# Interface replacements in a minibinder against a DUF6054 family protein

The target is a DUF6054 family protein from Actinomyces.

Target sequence: MSVYIRSLKGPYDELLPFLTASIVGRSISASEEPSADVSTAAGRVAVRAFERYSWAGSNRVGMTLTAVEDGDAVHVVGITVGGSQAVFMKINTFGEDAFLETLINACAAWESKHGVLPQR

Starting binder sequence: MSKEEKQFKENTKQVKEAMHQSDHYKPQLAIALSVLKELGVNIDESLAVFDQASKEYDAEMIAAGKIPPKNN

Here is the predicted structure of the unmutated complex.
């Protein structure tokens, strides 16, 4: 299990579809599973789940994305799970890191475009 | 029914349905919300939704015989 946390500039409505499309993107076996959308007075929350196969080992790798709107910022949490057995997670961590890297790269691309400096 | 009550019920339904569709969803969302709370993000209403959805999900799983009752 690997965890990635990043706070990004919004807007939430543009960032969320960008991230989900980037994660599913060119992956041959990736799929988007059921989603939840929560609306609160403090902001919106999106939860997305993804799975793909690690063809090298015929193993499934899962990832959840949680995006929380906080004014002009969006907090992003990515959590991966590999295999069926927690004791052997070290053996399967390469597939988990590769899947999580799709989220990390998407966040980096977003920051390159929107940065910490505003674009009008 | 008030607008706030409708929204809370819809939020709860969304989260509970996702819990039924993926067995990783409940524990991973709990971790994500815990991390965000430690960072000082205001997620109190989201936690209330998660707690309610968890209670309904567990009751439904117990009633379906998919998990055993625990300590009551």

All structures and outcomes here are computed, so each verdict reflects a predicted interface score and not a measured affinity.

## Round 1: N11M/V35L/S46H

In the starting binder, the first reference, N11 contacts target V38 and hydrogen-bonds to the target S39 backbone. Binder V35 meets target I5, and S46 grazes target V38, T40 and V45. With N11M/V35L/S46H, the design is far inferior by the score and cannot be placed reliably. Methionine cannot reproduce asparagine's side-chain hydrogen bonding, which may contribute.

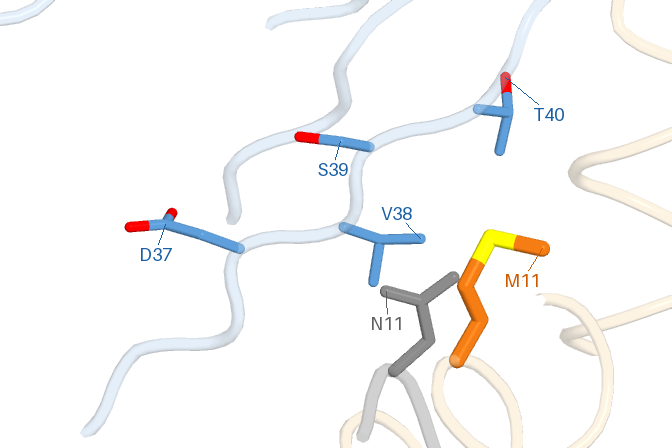
Binder N11M beside target V38 and S39, with the old side chain gray, the new one orange and target residues blue. The close-ups each come from a single predicted structure, whose polar contacts are dashed; the text goes by what most predictions agree on, which may be fewer bonds.

## Round 2: H24Y/Q28D

Binder H24 rests on target V81, while Q28 hydrogen-bonds to target T64 and touches target I79. H24Y/Q28D is superior by the score and becomes the reference. D28 preserves the glutamine's contacts. Y24 adds target A49, E51, G62 and T64, plus a hydrogen bond to the target F50 backbone. The larger ring plausibly covers more surface, though either replacement could be responsible.

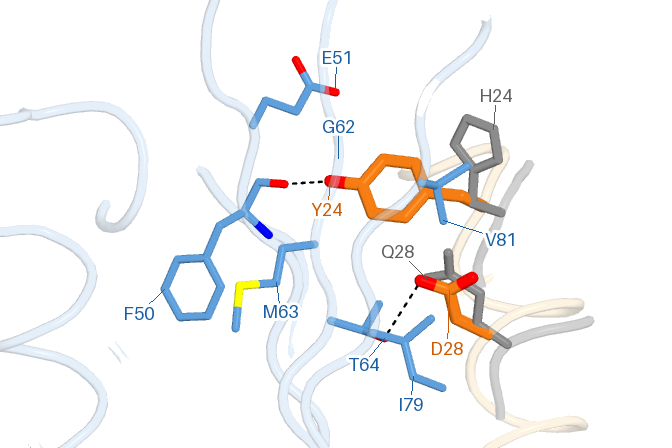
Binder H24Y/Q28D with target F50, E51, T64, I79 and V81.

## Round 3: Q14D/L39K

Binder Q14 touches target A36 and hydrogen-bonds to the target D37 backbone; L39 only brushes target I5. The score is essentially unchanged by Q14D/L39K, so the reference stays. D14 keeps both contacts but brings its negative charge near target D37, perhaps offsetting the firmer packing of K39 on target I5.

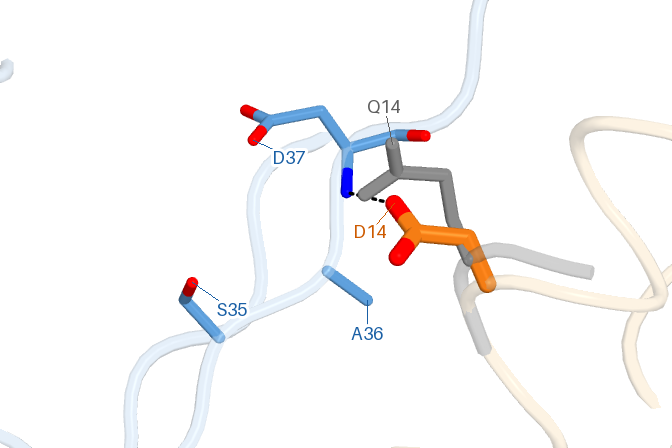
Binder Q14D near target S35, A36 and D37.

## Round 4: Q14D/L36W/S46A

Here Q14D accompanies replacements at binder L36, which lies against target V68, H75 and V77, and S46, which skims target T40 and V45. The variant is inferior by the score and is dropped. W36 contacts target V45, T66, A67, V68 and V77, but D14 lacks the backbone hydrogen bond and Y24 leaves target A49 and T64. Accommodating the indole here may shift the binder.

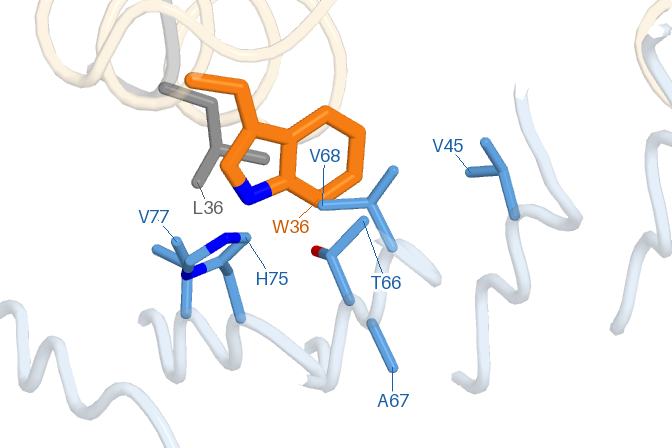
Binder L36W among target V45, T66, V68, H75 and V77.

## Round 5: L39N/V41A/E45Y

Binder L39 lies near target I5 and V41 on target H75, while E45 contacts target T40 and hydrogen-bonds to the target A41 backbone. By the score, L39N/V41A/E45Y is far inferior. The new residues pack on target I5, H75 and T40, but the hydrogen bond disappears, and binder Q7 and Q14 lose their contacts. The glutamate may help hold the binder in register.

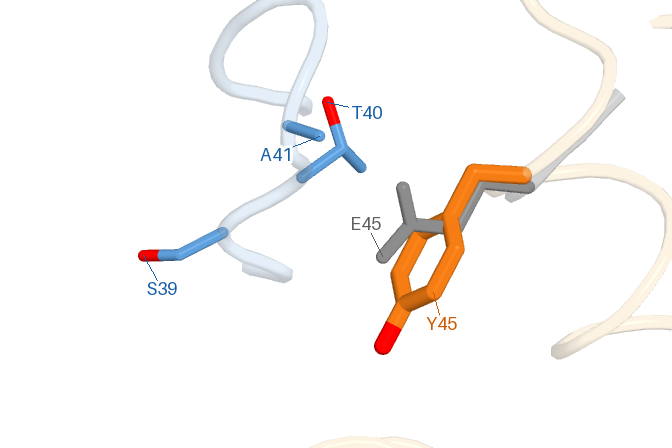
Binder E45Y beside target S39, T40 and A41.

## Round 6: S22W/V35F/E45H

Binder loop residue S22 touches target P34, V35 meets target I5, and E45 bonds to target A41. Making all three aromatic yields a far inferior score. W22 moves to target A49, F35 adds target V3, and H45 loses the backbone bond. As in round 5, a ring seems a poor substitute for the carboxylate, although bulk elsewhere may also matter.

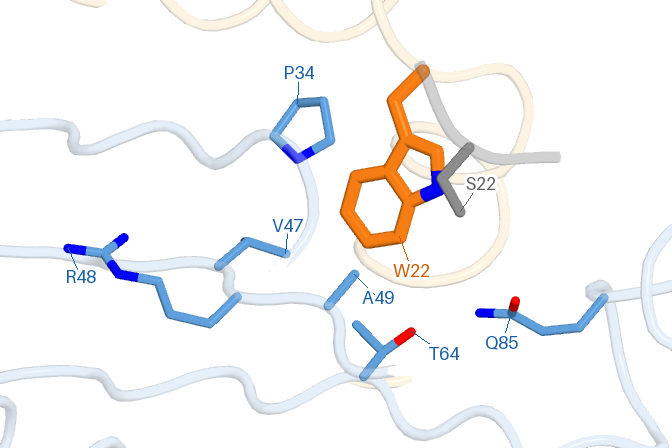
Binder S22W with target P34, V47 and A49.

## Round 7: S22E/D28E/A32Y

These replacements enlarge binder S22, on target P34; D28, bonded to target T64; and A32, against target T66 and V77. The result is far inferior by the score, with no dependable binding arrangement. Tyrosine probably crowds a place where alanine lets the second helix approach the target's strands.

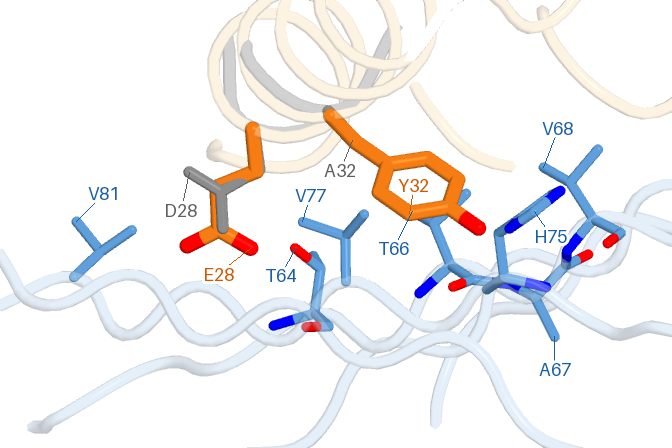
Binder A32Y/D28E, overlaid on the earlier pose, near target T64, T66 and V77.

## Round 8: Q7L/D28Q

Binder Q7 contacts target S39, and D28 contacts target T64 and I79. Q7L/D28Q, which restores the original glutamine at 28, proves inferior by the score. L7 still touches target S39, and Q28 even adds hydrogen bonds to the backbone of target T64 and I79, so the contacts do not explain the decline.

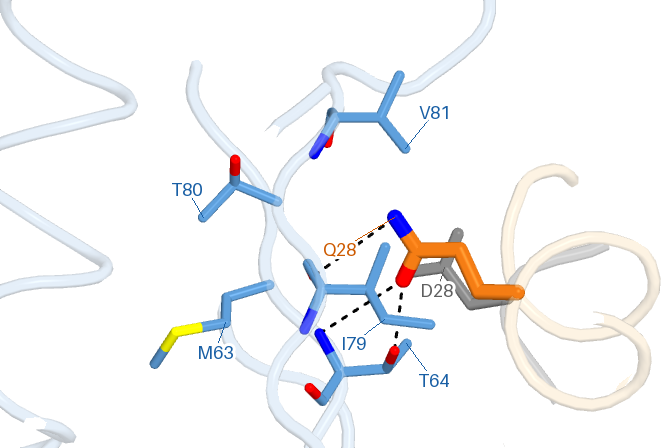
Binder D28Q beside target T64, I79 and V81.

## Round 9: Q14D/Y25I/L39K

The pair from round 3 returns with a replacement at binder Y25, which rests on target V47. Superior by the score, this design becomes the reference. I25 spans target P34, V47 and A49, and binder A18 gains target A36, although Y24 leaves target A49 and T64. Since Q14D/L39K alone is neutral, Y25I makes the difference in this background, probably because a compact, branched side chain fits the nonpolar patch better.

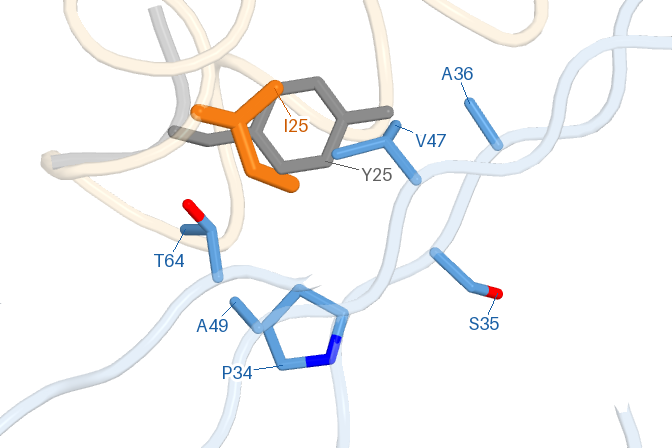
Binder Y25I among target P34, V47 and A49.

## Round 10: Q21K/L29N/G40W

Binder Q21 touches target P34, L29 covers target V47, and G40 has no consistent partner. Q21K/L29N/G40W is far inferior by the score, and its placement is uncertain. Asparagine may spoil a hydrophobic contact, while tryptophan may strain a loop suited to glycine.

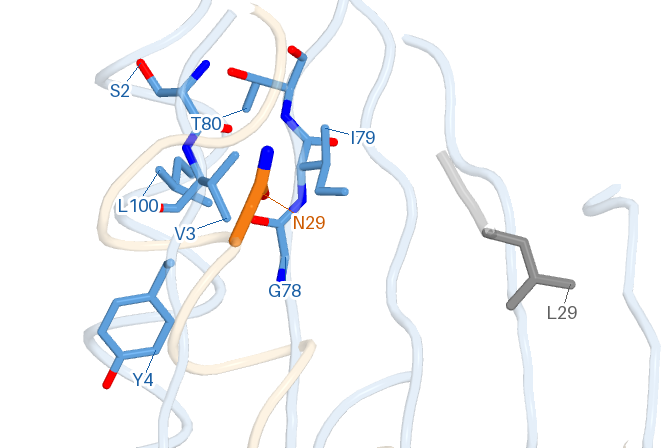
Binder L29N, overlaid on the earlier pose, with target V3, Y4 and I79.

## Round 11: Q7M/I25V/I43V

Binder Q7 meets target S39, I25 covers the patch around target V47, and I43 grazes target V68. Q7M/I25V/I43V scores about level with the reference and is not kept. All three new residues touch the target only lightly, which suggests that position 25 tolerates a smaller branched side chain and looser packing.

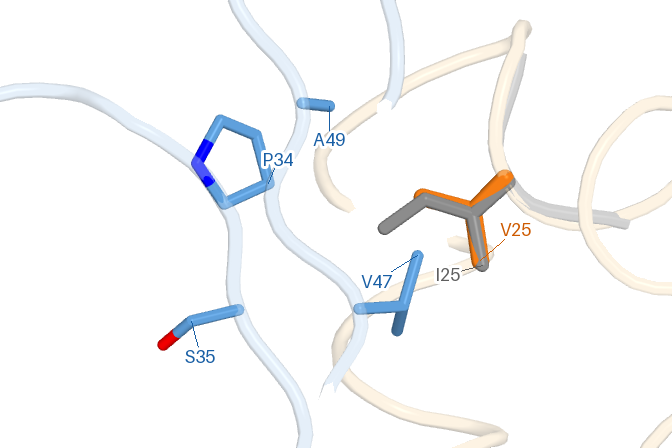
Binder I25V near target P34, V47 and A49.

## Round 12: D14N/D28I/G40L

Binder D14 and D28 hydrogen-bond to target D37 and T64, respectively, while G40 makes no lasting contact. After D14N/D28I/G40L, the score is far inferior and no trustworthy pose emerges. An isoleucine side chain cannot bond to the threonine hydroxyl, but losing the loop glycine is again a possible cause.

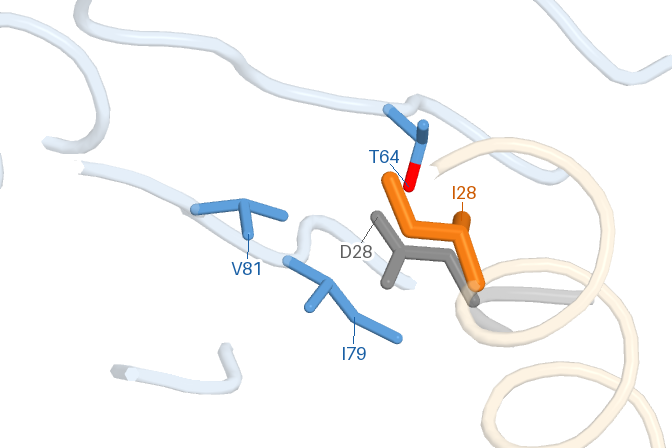
Binder D28I, overlaid on the earlier pose, with target T64, I79 and V81.

## Round 13: A18P/A32G/E45S

Binder A18 sits on target S35 and A36, A32 on target T66 and V77, and E45 at target T40 and A41. A18P/A32G/E45S comes out far inferior by the score, leaving the complex unresolved. Proline and glycine may both destabilize their helices, and serine is probably too short for the glutamate's hydrogen bond.

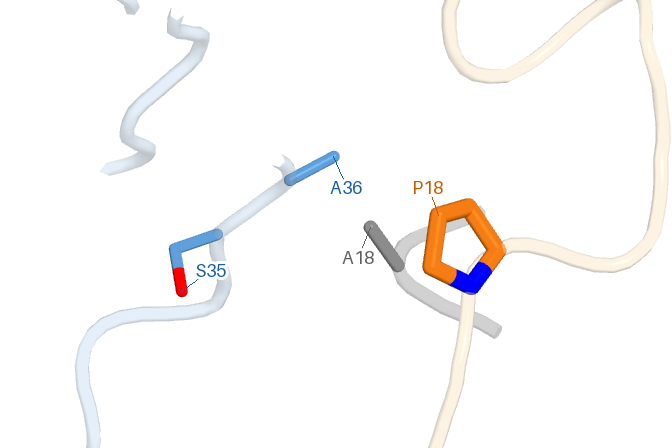
Binder A18P, overlaid on the earlier pose, beside target S35 and A36.

## Round 14: V15E/L36A/S46D

Binder V15 touches target A36, L36 covers target V68, H75 and V77, and S46 skims target V38, T40 and V45. The score places V15E/L36A/S46D as far inferior, and its pose is unreliable. Likely costs include new charges beside largely nonpolar surfaces and the loss of leucine's packing.

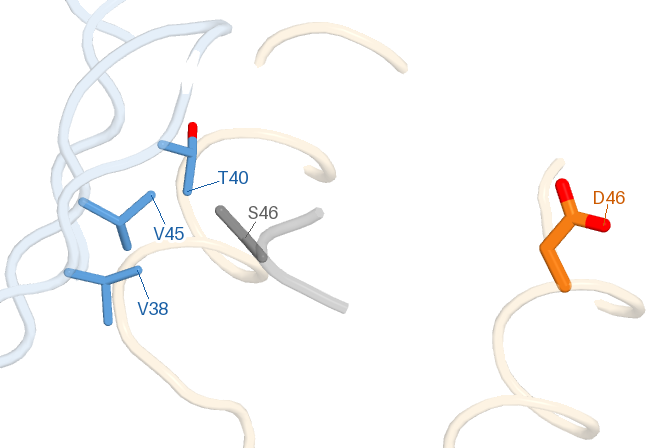
Binder S46D, overlaid on the earlier pose, near target V38, T40 and V45.

## Round 15: E17K/L36W/S46A

Binder E17 has no stable target contact, L36 lies on target V68, H75 and V77, and S46 makes only glancing contact. E17K/L36W/S46A is superior by the score and is adopted as the reference.

W36 now lies across target I5, R6, H75, V76 and V77, while K17 remains unengaged and A46 peripheral. Binder K39 and V41 gain target R120, and V41 also gains target D70. Meanwhile, A18 leaves target A36, and Y24 leaves target E51 and G62. L36W/S46A also appears in the inferior round 4 variant, which lacks K17, I25 and K39 and seats the indole differently. Any benefit from tryptophan therefore seems to depend on its surroundings.

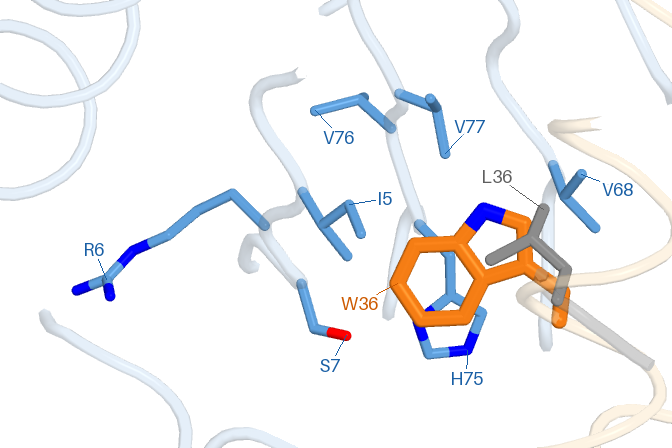
Binder L36W among target I5, R6, H75, V76 and V77.

## Round 16: I25P/W36L

Binder I25 covers target P34, V47 and A49, and W36 bridges the strands bearing target I5 and V77. I25P/W36L is far inferior by the score and finds no convincing placement. Earlier references tolerate L36, so proline disrupting the second helix is the likelier cause.

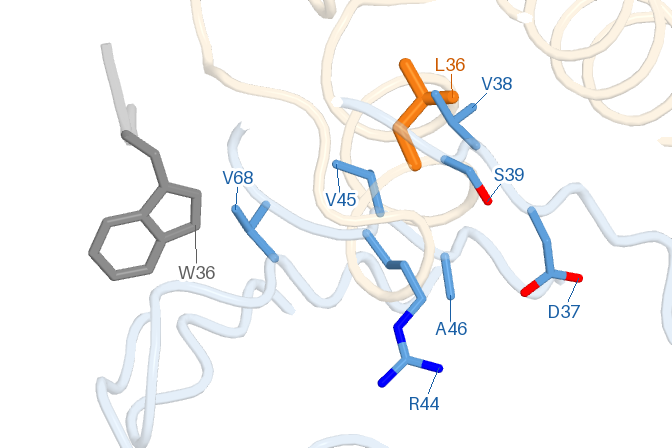
Binder W36L, overlaid on the earlier pose, with target V38, V45 and V68.

## Round 17: V15T/L29V/V35E

Binder V15 brushes target A36 and V38, L29 contacts target V47, and V35 meets target I5 and V77. A far inferior score follows V15T/L29V/V35E, with no well-defined complex. Burying glutamate against hydrophobic residues is probably costly, and the shorter V29 may also lose packing.

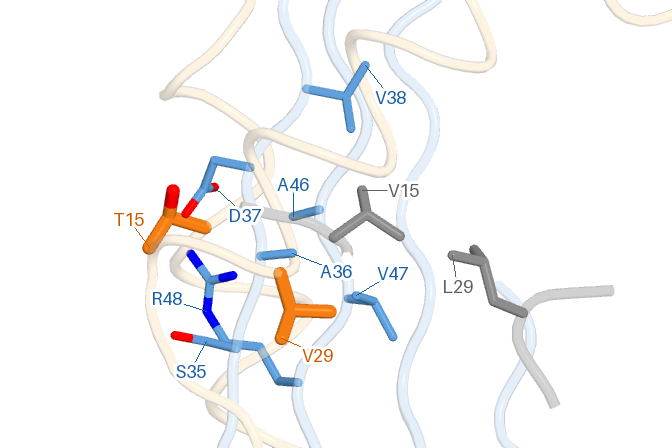
Binder L29V/V15T, overlaid on the earlier pose, near target A36, V38 and V47.

## Round 18: A18E/S22D/E45D

Binder A18 touches target S35, S22 touches target P34, and E45 bonds to the target A41 backbone. By the score, A18E/S22D/E45D is far inferior, and its contacts cannot be assigned reliably. The added charges may fit poorly at close-packed sites, and aspartate may fall short of the backbone.

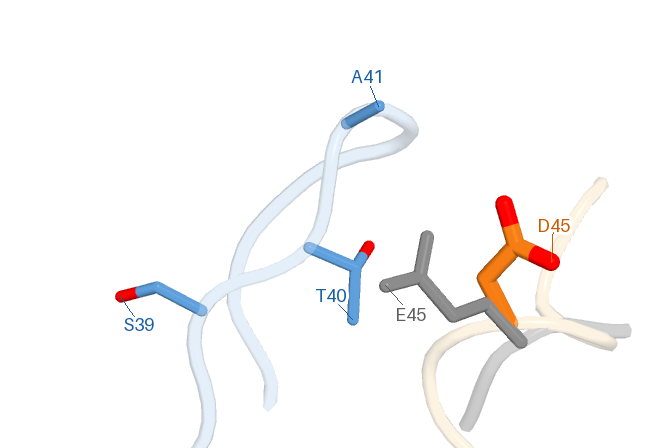
Binder E45D beside target S39, T40 and A41.

## Round 19: Q21L/D28N

Binder Q21 rests on target P34, and D28 engages target T64 and I79. Q21L/D28N is far inferior by the score, with the binder's position left in doubt. Asparagine can still form hydrogen bonds, so the charge at 28 or the polarity at 21 may matter, but the two are not separated.

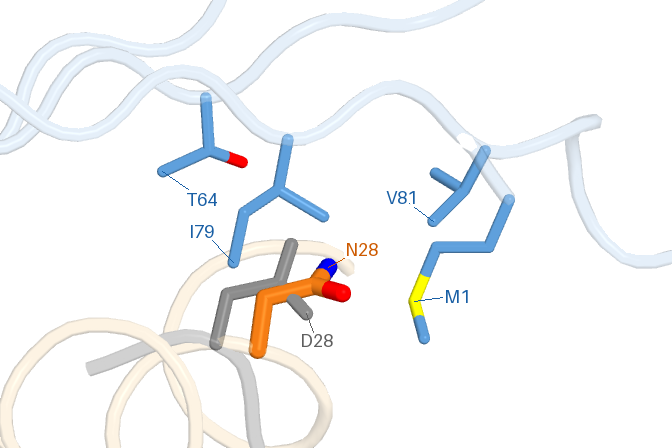
Binder D28N with target M1, T64, I79 and V81.

## The final design and what the predictions favor

The best design is that of round 15, carrying Q14D/E17K/H24Y/Y25I/Q28D/L36W/L39K/S46A. It is far superior to the start by the score, and its interface is predicted with confidence.

Final binder sequence: MSKEEKQFKENTKDVKKAMHQSDYIKPDLAIALSVWKEKGVNIDEALAVFDQASKEYDAEMIAAGKIPPKNN

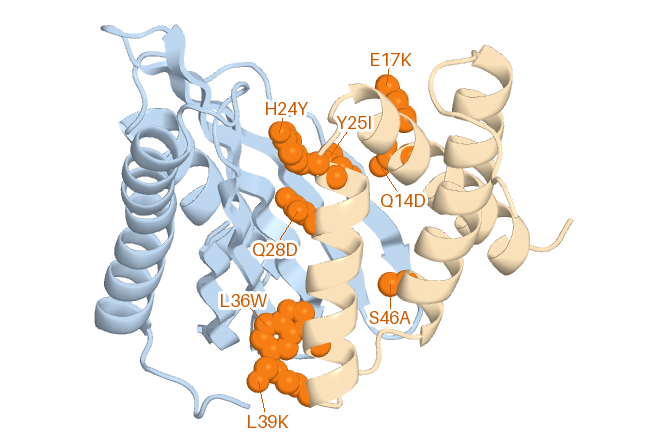
The final complex, with the target pale blue, the binder pale orange and side chains that differ from the start as orange spheres.

The predictions favor a second helix that lays a hydrophobic face across the target's strands. Binder I25 and L29 cover target V47, I31 meets target M1 and I79, the small A32 fits against target T66 and V77, and V35 and W36 cover target I5 and V77. The clearest single preference is for isoleucine over tyrosine at 25, with valine apparently tolerated. Y24, on target V81, and W36 arrive with other replacements, so their individual value is less certain.

Polar contacts appear to position this face. The favored design has aspartate at 28 bonding to target T64, and N11, D14 and E45 bonding to the backbone of target S39, D37 and A41, respectively. Binder K39 engages target R120. Every variant replacing D28 or E45 is inferior, though none isolates either residue.

With the same caution about combined replacements, the predictions disfavor proline within the helices, a bulky residue or glycine at binder position 32, large residues in place of G40, and new acidic side chains at binder positions 15, 18, 22, 35 and 46.